Researcher: Which surface of the target, a DUF6156 family protein from Pseudacidovorax, does this antibody Fv cover?

Target: MNESAQSGLRYFSSYSGRGLPLRLVGELPPEAIAHRNTCFRASYDEAGRPLCIEKLVYGAVEMRYDYRWAADGALAGVTVSEEGEAPRELVLG

Starting design: VH: QVQLQQWGAGLLKPSETLSLTCGVYGESLGGSYWSWVRQPPGKRLEWIGEIFPGVPAYYHPSLKSRVTISLDMSKNQFSLNLTSVTAADTAVYFCARSPMTIEGGFDPWGQGTLVTVSS VL: DIQMTQSPSFVSASVGDRVTITCRASQGSINYVAWYQQKPGKAPKLVIYATDKLQSGVPSRFSGSGSGTEFTLTISSLQPEDFATYYCQHLDGYYSFGQGTKLEIK

In silico complex, binder last:
């Protein structure tokens, strides 16, 4: 929500899975993060659109999704980065 | 305050194409999911499909072969086409903003359009 | 896909009564449900999201709970304006709705 939402980092236990943008679920309080092997870390713009989503495994970034937004608010593209792989553009569709 | 208003023809003959449009006011289409949902008389709500700007629409499998959802960013509108209608497609059709996660819900909704397909 | 089954299908109750409506998933554990109120001739109105979160502008007499396969909507003190049909909804997959519970006020 805009009034209570911040451009800070939010953590989630998983995602609901079909297509992009990823739909993160199970928001975690800070104290719960240390207990988990896997979680998702995300940043959002003021409109609540994701800018970056990272999958963390044992505290290390395993995957990073960088979202780009067109001026009209449409999703313009997503770049995925994996450890040991060249960054690539995801096919939206 | 975000408001959805919808329009389109409400009386169809079998085999025609249902065509409805939803206008979104007070918010840009960008950054949100937009759905069509229908409700046959006296029955439960049935989700038809959704679209996110910049991404191809996603449809319920039972309707996928007949349905197209599209959007016009310049008019801030999205639309529903359902081809080859029969009496079974008679329903009130609603547009709605879909939630960003499974932790949300559909809000707001359009006012609804009764579509009757003659038998 | 997961189907949602509501019980009861119909409730007749008096102003001030506590009413509980149950929604069951057909299989598996689901994480969250939403609840909607629909009055005749109107679009549904979101009442509860994320199983137990009250939507803005909805009276606090409404509450939700549940986990796994069983979820409930409770109205703690029924008011005349609560006459409506109530639907639960599972939000993973194809957004399946329950068949509805019609609530009438005596």
């Amino acid at each position: 929500m805009n009034e209570s939402a911040q451009s800070g980092l939010r953590y989630f236990s998983s995602y609901s899975g079909r297509g992009l943008p990823l739909r993160l679920v199970g928001e975690l309080p800070p104290e719960a993060i240390a207990h988990r092997n896997t979680c998702f870390r995300a940043s959002y713009d003021e409109a609540g659109r994701p800018l970056c989503i990272e999958k963390l495994v044992y505290g290390a970034v395993e995957m990073r999704y960088d979202y780009r937004w067109a001026a009209d608010g449409a999703l313009a593209g997503v770049t995925v980065s994996e450890e040991g792989e060249a960054p690539r553009e995801l096919v939206l569709g | 305050q975000v408001q959805l208003q919808q329009w389109g023809a409400g009386l169809l003959k079998p085999s025609e194409t249902l065509s409805l449009t939803c206008g979104v006011y007070g918010e840009s289409l960008g950054g949100s999911y937009w759905s069509w949902v229908r409700q046959p008389p006296g029955k439960r709500l049935e989700w038809i499909g959704e679209i996110f700007p910049g991404v191809p629409a996603y449809y319920h499998p039972s309707l996928k072969s007949r349905v197209t959802i599209s959007l016009d960013m310049s008019k801030n509108q999205f639309s529903l086409n359902l081809t080859s209608v029969t009496a079974a497609d008679t329903a009130v059709y609603f547009c709605a903003r879909s939630p960003m996660t499974i932790e949300g819900g559909f809000d707001p909704w359009g006012q609804g359009t009764l579509v009757t397909v003659s038998s | 896909d997961i189907q949602m089954t509501q019980s009861p299908s119909f409730v007749s109750a008096s102003v001030g009564d506590r009413v509980t409506i149950t929604c069951r998933a057909s299989q598996g554990s689901i994480n969250y449900v939403a609840w909607y109120q629909q009055k005749p001739g109107k679009a549904p109105k979101l009442v509860i999201y994320a199983t137990d979160k009250l939507q803005s502008g909805v009276p606090s007499r409404f509450s939700g709970s549940g986990s796994g396969t069983e979820f409930t909507l409770t109205i703690s003190s029924l008011q005349p304006e609560d006459f409506a049909t109530y639907y639960c909804q599972h939000l993973d997959g194809y957004y399946s709705f329950g068949q509805g519970t019609k609530l009438e006020i005596k």

Modeller: Mainly the loop-rich stretch from S16 to G26, plus W69, D72 to L75 and the C-terminus. Binder residues carry VH or VL, numbered sequentially along each chain; bare residues are the target's. All structures are modelled, so every binding effect is a prediction, not a measurement.

Researcher: With the starting design as the reference, what does VH P99T do?

Modeller: The calculation is indifferent. Either residue at this CDR-H3 position only grazes R23. Nearby, VH M100 gains contact with P50, while VH Y33 loses its hydrogen bond to R23.

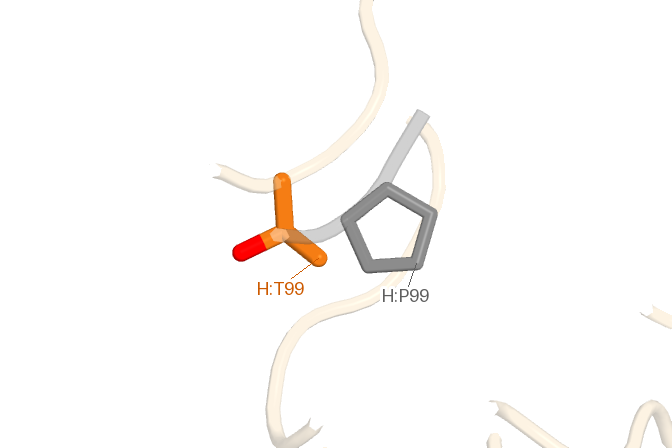
VH P99T, with no target residue near enough to draw; close-ups show old side chains gray, new ones orange and target residues blue. Dashes in these pictures mark polar contacts in a single prediction; the discussion ignores those that don't recur across predictions.

Researcher: And VH G30N with VL Y95D?

Modeller: The pair is predicted to bind worse. In the reference, VH G30 in CDR-H1 brushes D72 and G73, and VL Y95 in CDR-L3 hydrogen-bonds to R23. The variant has no reliable placement, and either mutation could be responsible.

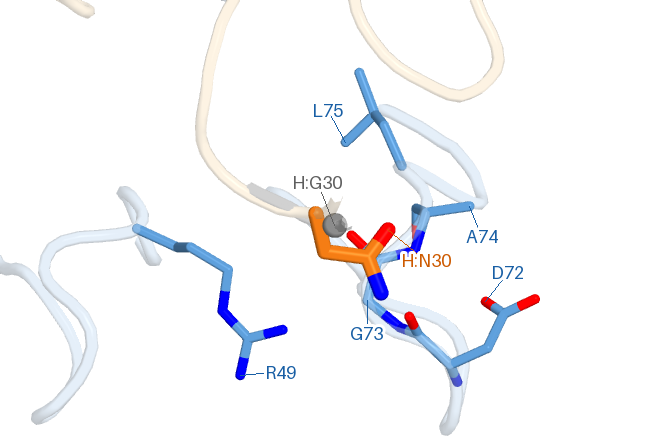
VH G30N, overlaid on the reference pose, near R49 and D72 to L75.

Researcher: What about VL Y95P alone?

Modeller: It is disfavored by the calculation. Proline cannot supply tyrosine's hydrogen bond to R23 and also constrains the backbone. Either might matter, but the pose is too uncertain to tell.

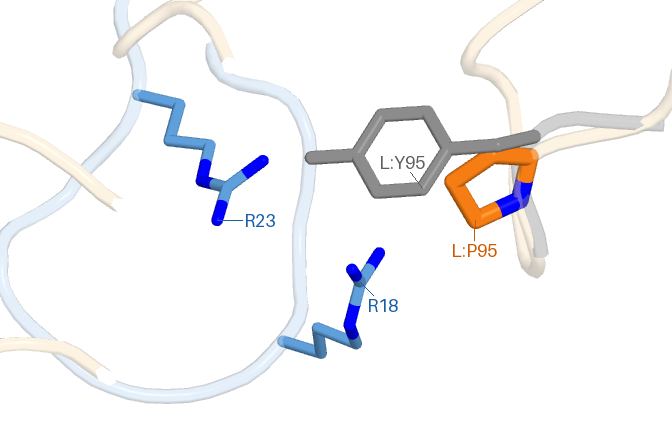
VL Y95P, overlaid on the reference pose, with R18 and R23.

Researcher: How do VH G30F and VH Y58T fare together?

Modeller: They are predicted to bind far worse, with no dependable pose. One adds bulk beside D72 and G73; the other removes a CDR-H2 ring that rests against R18. Their effects cannot be separated.

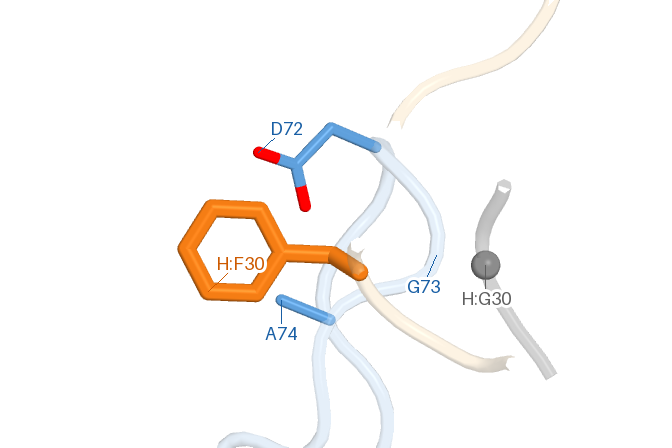
VH G30F with D72, G73 and A74.

Researcher: Does VH Y33W change anything?

Modeller: Predicted binding is worse. This CDR-H1 tyrosine lies against P21 and R23, hydrogen-bonding to R23 and the P21 backbone. Tryptophan is larger and lacks the hydroxyl, so it probably fits poorly, though its placement is unresolved.

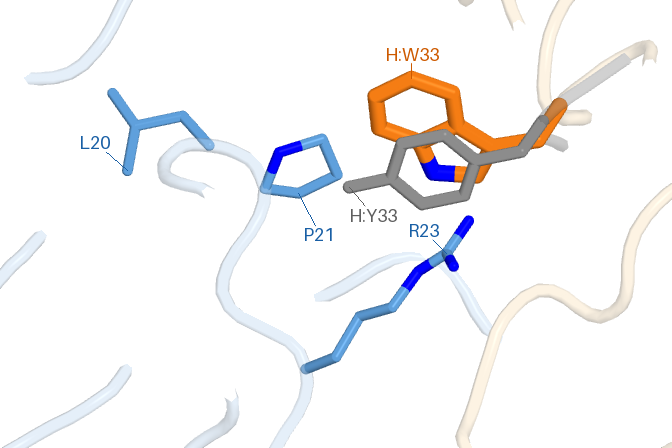
VH Y33W with L20, P21 and R23.

Researcher: And VH Y33R with VH P99L?

Modeller: The calculation strongly disfavors them and settles on no pose. Arginine would replace the ring with a positive charge beside R23, a plausible penalty, but the leucine may contribute too.

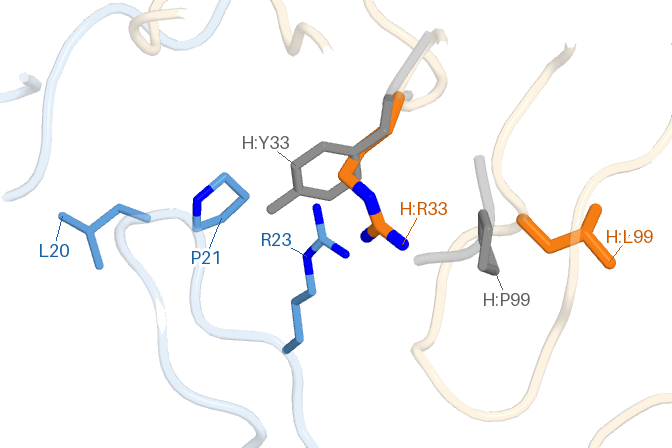
VH Y33R and P99L, overlaid on the reference pose, with L20, P21 and R23.

Researcher: What happens with VH P56K and VH S98D?

Modeller: This pair is predicted to bind better and becomes the reference. In CDR-H3, VH S98 has no stable contact, whereas aspartate forms a salt bridge with R23, joining VH E50. In CDR-H2, proline rests against L92 and G93; lysine keeps the G93 contact and adds a backbone hydrogen bond to L92, perhaps using the amide hydrogen proline lacks. Either could drive the gain, which comes despite VH Y33 losing its R23 hydrogen bond and VH E103 approaching the like-charged E27.

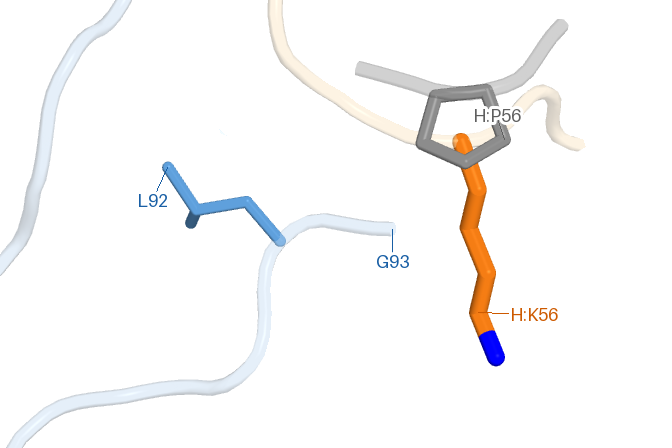
VH P56K with L92 and G93.

Researcher: What of VH G30A with VH I102V?

Modeller: Predicted binding is far worse, and the pose is uncertain. Alanine adds a methyl beside D72 to A74, while valine trims a CDR-H3 side chain touching R23 and V25. This round cannot apportion the loss.

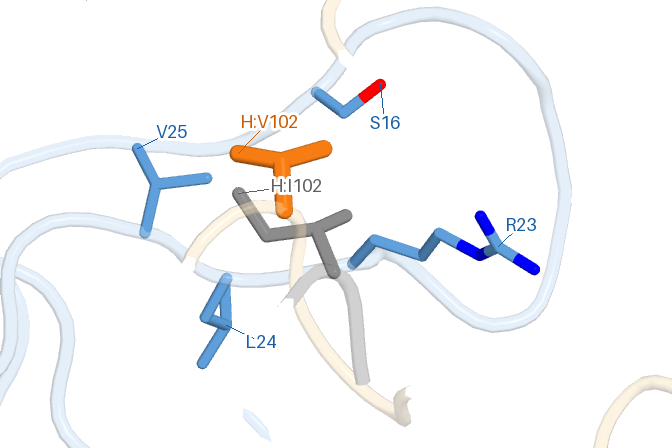
VH I102V with S16, R23, L24 and V25.

Researcher: And VH G30S by itself?

Modeller: It is strongly disfavored by the calculation, with no trustworthy placement. Glycine only skims D72 to A74, so contacts explain little. I infer that the loop needs glycine's backbone freedom or small size.

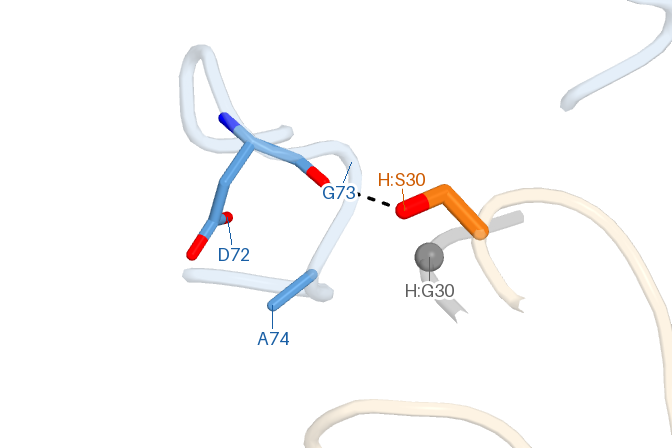
VH G30S with D72, G73 and A74.

Researcher: How does VH I102D compare?

Modeller: It is predicted to bind about equally, so the reference stays. Isoleucine touches R23 and V25, aspartate only V25. A hydrophobic side chain seems dispensable here.

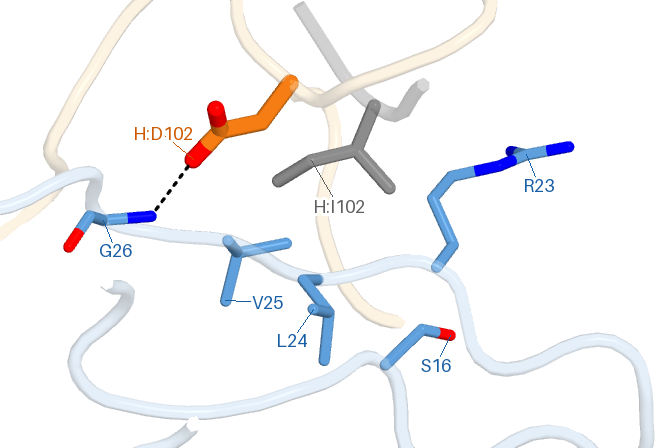
VH I102D with S16 and R23 to G26.

Researcher: What about VH G30Q with VL Y94Q?

Modeller: The calculation disfavors them. The pose shifts: VH Q30 reaches A74 and hydrogen-bonds to the L75 backbone, but VH G31 and VH P53 lose their backbone bonds to G73 and L75. In CDR-L3, glutamine gives up the tyrosine's packing and hydrogen bond with R18. New contacts, including a salt bridge from VH E103 to R10, apparently fail to compensate.

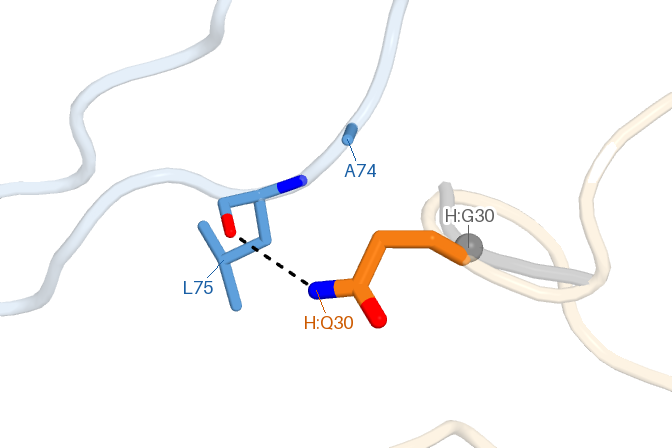
VH G30Q with A74 and L75, the old binder overlaid on the new pose.

Researcher: And VL D92G?

Modeller: It is favored by the calculation and becomes the reference. This CDR-L3 aspartate hydrogen-bonds to S16, which glycine merely grazes, but VH M100 now meets P50 and VL I30 meets V25. Losing the side chain may let the binder settle more comfortably.

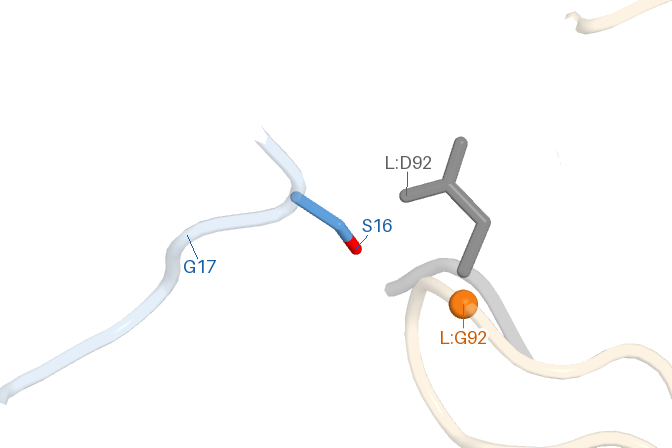
VL D92G with S16 and G17.

Researcher: What do VH Y33K and VL Y94W do?

Modeller: They are predicted to bind far worse, without a credible pose. Lysine removes the ring lying against L20, P21 and R23, and tryptophan enlarges the one against R18. The result fits a preference for tyrosine at VH 33 without isolating it.

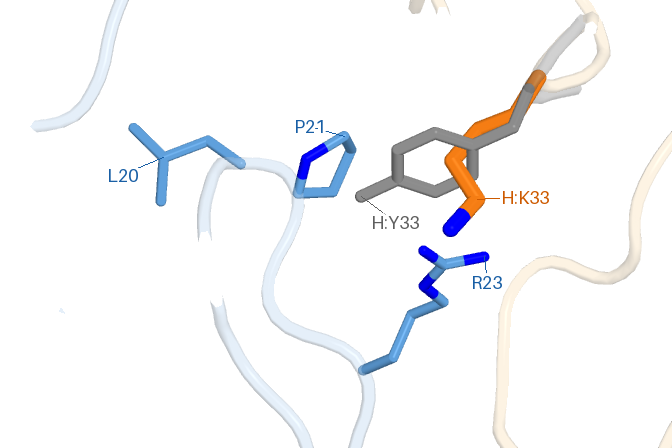
VH Y33K, overlaid on the reference pose, with L20, P21 and R23.

Researcher: And VH D98T with VL I30Y?

Modeller: The calculation strongly disfavors this combination. In CDR-L1, tyrosine extends isoleucine's V25 contact to S14 and G26 and hydrogen-bonds to S13. Threonine, however, gives up the R23 salt bridge. That loss is the likelier cause, though neither mutation appears alone.

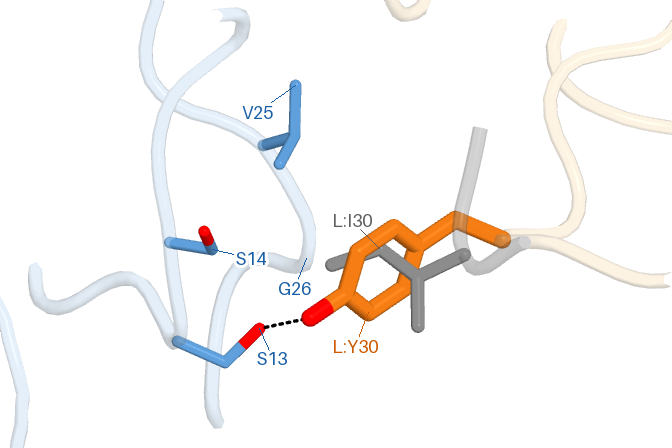
VL I30Y with S13, S14, V25 and G26.

Researcher: How about VH Y58D with VH M100V?

Modeller: They are predicted to bind far better and become the reference. Aspartate replaces ring packing against R18 with a salt bridge, while VH E50 loses its own bridge to that arginine. In CDR-H3, methionine touches P21, R49 and P50, valine only P50. VH Y33 gains a hydrogen bond to the G19 backbone, VH T101 meets G48, and VH V55 trades L20 for L92. Better charge pairing and a closer fit are both plausible, so the credit stays with the pair.

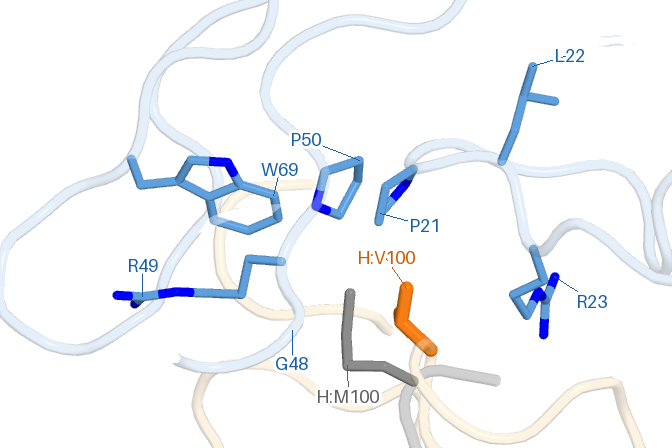
VH M100V with P21 to R23, G48 to P50 and W69.

Researcher: What does VH I102V do on this reference?

Modeller: Predicted binding is essentially unchanged, and the reference stands. Neither isoleucine nor valine holds a lasting target contact here, which probably explains the tolerance.

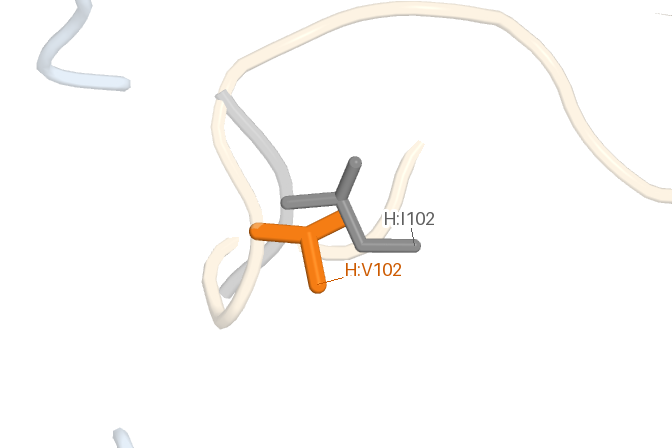
VH I102V, with no target residue near enough to draw.

Researcher: And VL G92V?

Modeller: It is predicted to bind far worse. Glycine sits lightly against S16 and G17; valine makes no stable contact, and the pose moves. VH I102 gains S16 and V25, but the recent contacts with G19, G48 and L92 vanish. As glycine also outperforms aspartate, this spot probably needs minimal bulk or a flexible backbone.

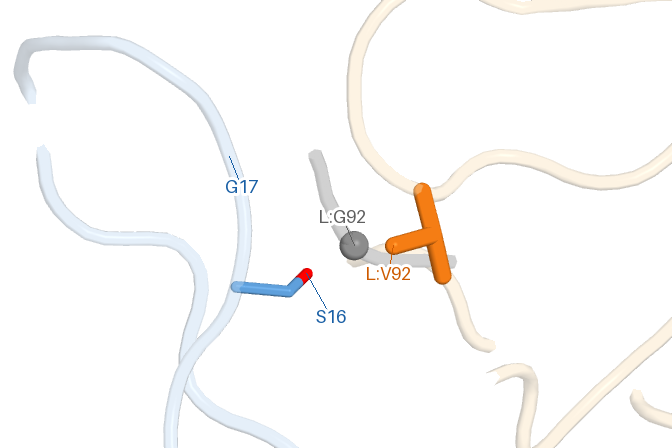
VL G92V with S16 and G17.

Researcher: Which design comes out best overall?

Modeller: The one carrying VH P56K, Y58D, S98D and M100V with VL D92G. It is predicted to bind far better than the start, with a confidently modelled interface.

Final design: VH: QVQLQQWGAGLLKPSETLSLTCGVYGESLGGSYWSWVRQPPGKRLEWIGEIFPGVKADYHPSLKSRVTISLDMSKNQFSLNLTSVTAADTAVYFCARDPVTIEGGFDPWGQGTLVTVSS VL: DIQMTQSPSFVSASVGDRVTITCRASQGSINYVAWYQQKPGKAPKLVIYATDKLQSGVPSRFSGSGSGTEFTLTISSLQPEDFATYYCQHLGGYYSFGQGTKLEIK

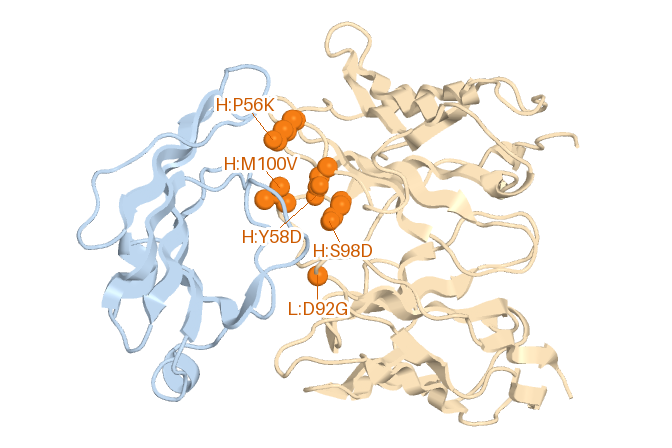
The final complex, target pale blue and binder pale orange, with side chains that differ from the start as orange spheres.

Researcher: So what does this target want from a binder?

Modeller: The predictions favor acidic partners for its arginines: VH E50 and VH D98 for R23, and VH D58 for R18. They favor tyrosine at VH 33, against P21 and R23, and at VL 95, hydrogen-bonding to R23. VL Y94 against R18 also looks worth keeping, though it never changes alone.

In the final model, CDR-H2 supplies nonpolar contact, with VH F52 against P21, W69 and L75, while VH G31, P53 and K56 make backbone bonds to G73, L75 and L92. VL Y32 and VH E103 cover V25 and G26.

The calculation prefers glycine at VH 30 and VL 92, and tolerates the single changes tried at VH 99 and VH 102. It argues against adding side chains at those glycines, replacing VH Y33 with something larger or positive, or trading the charge pairing at R23 for extra contacts elsewhere.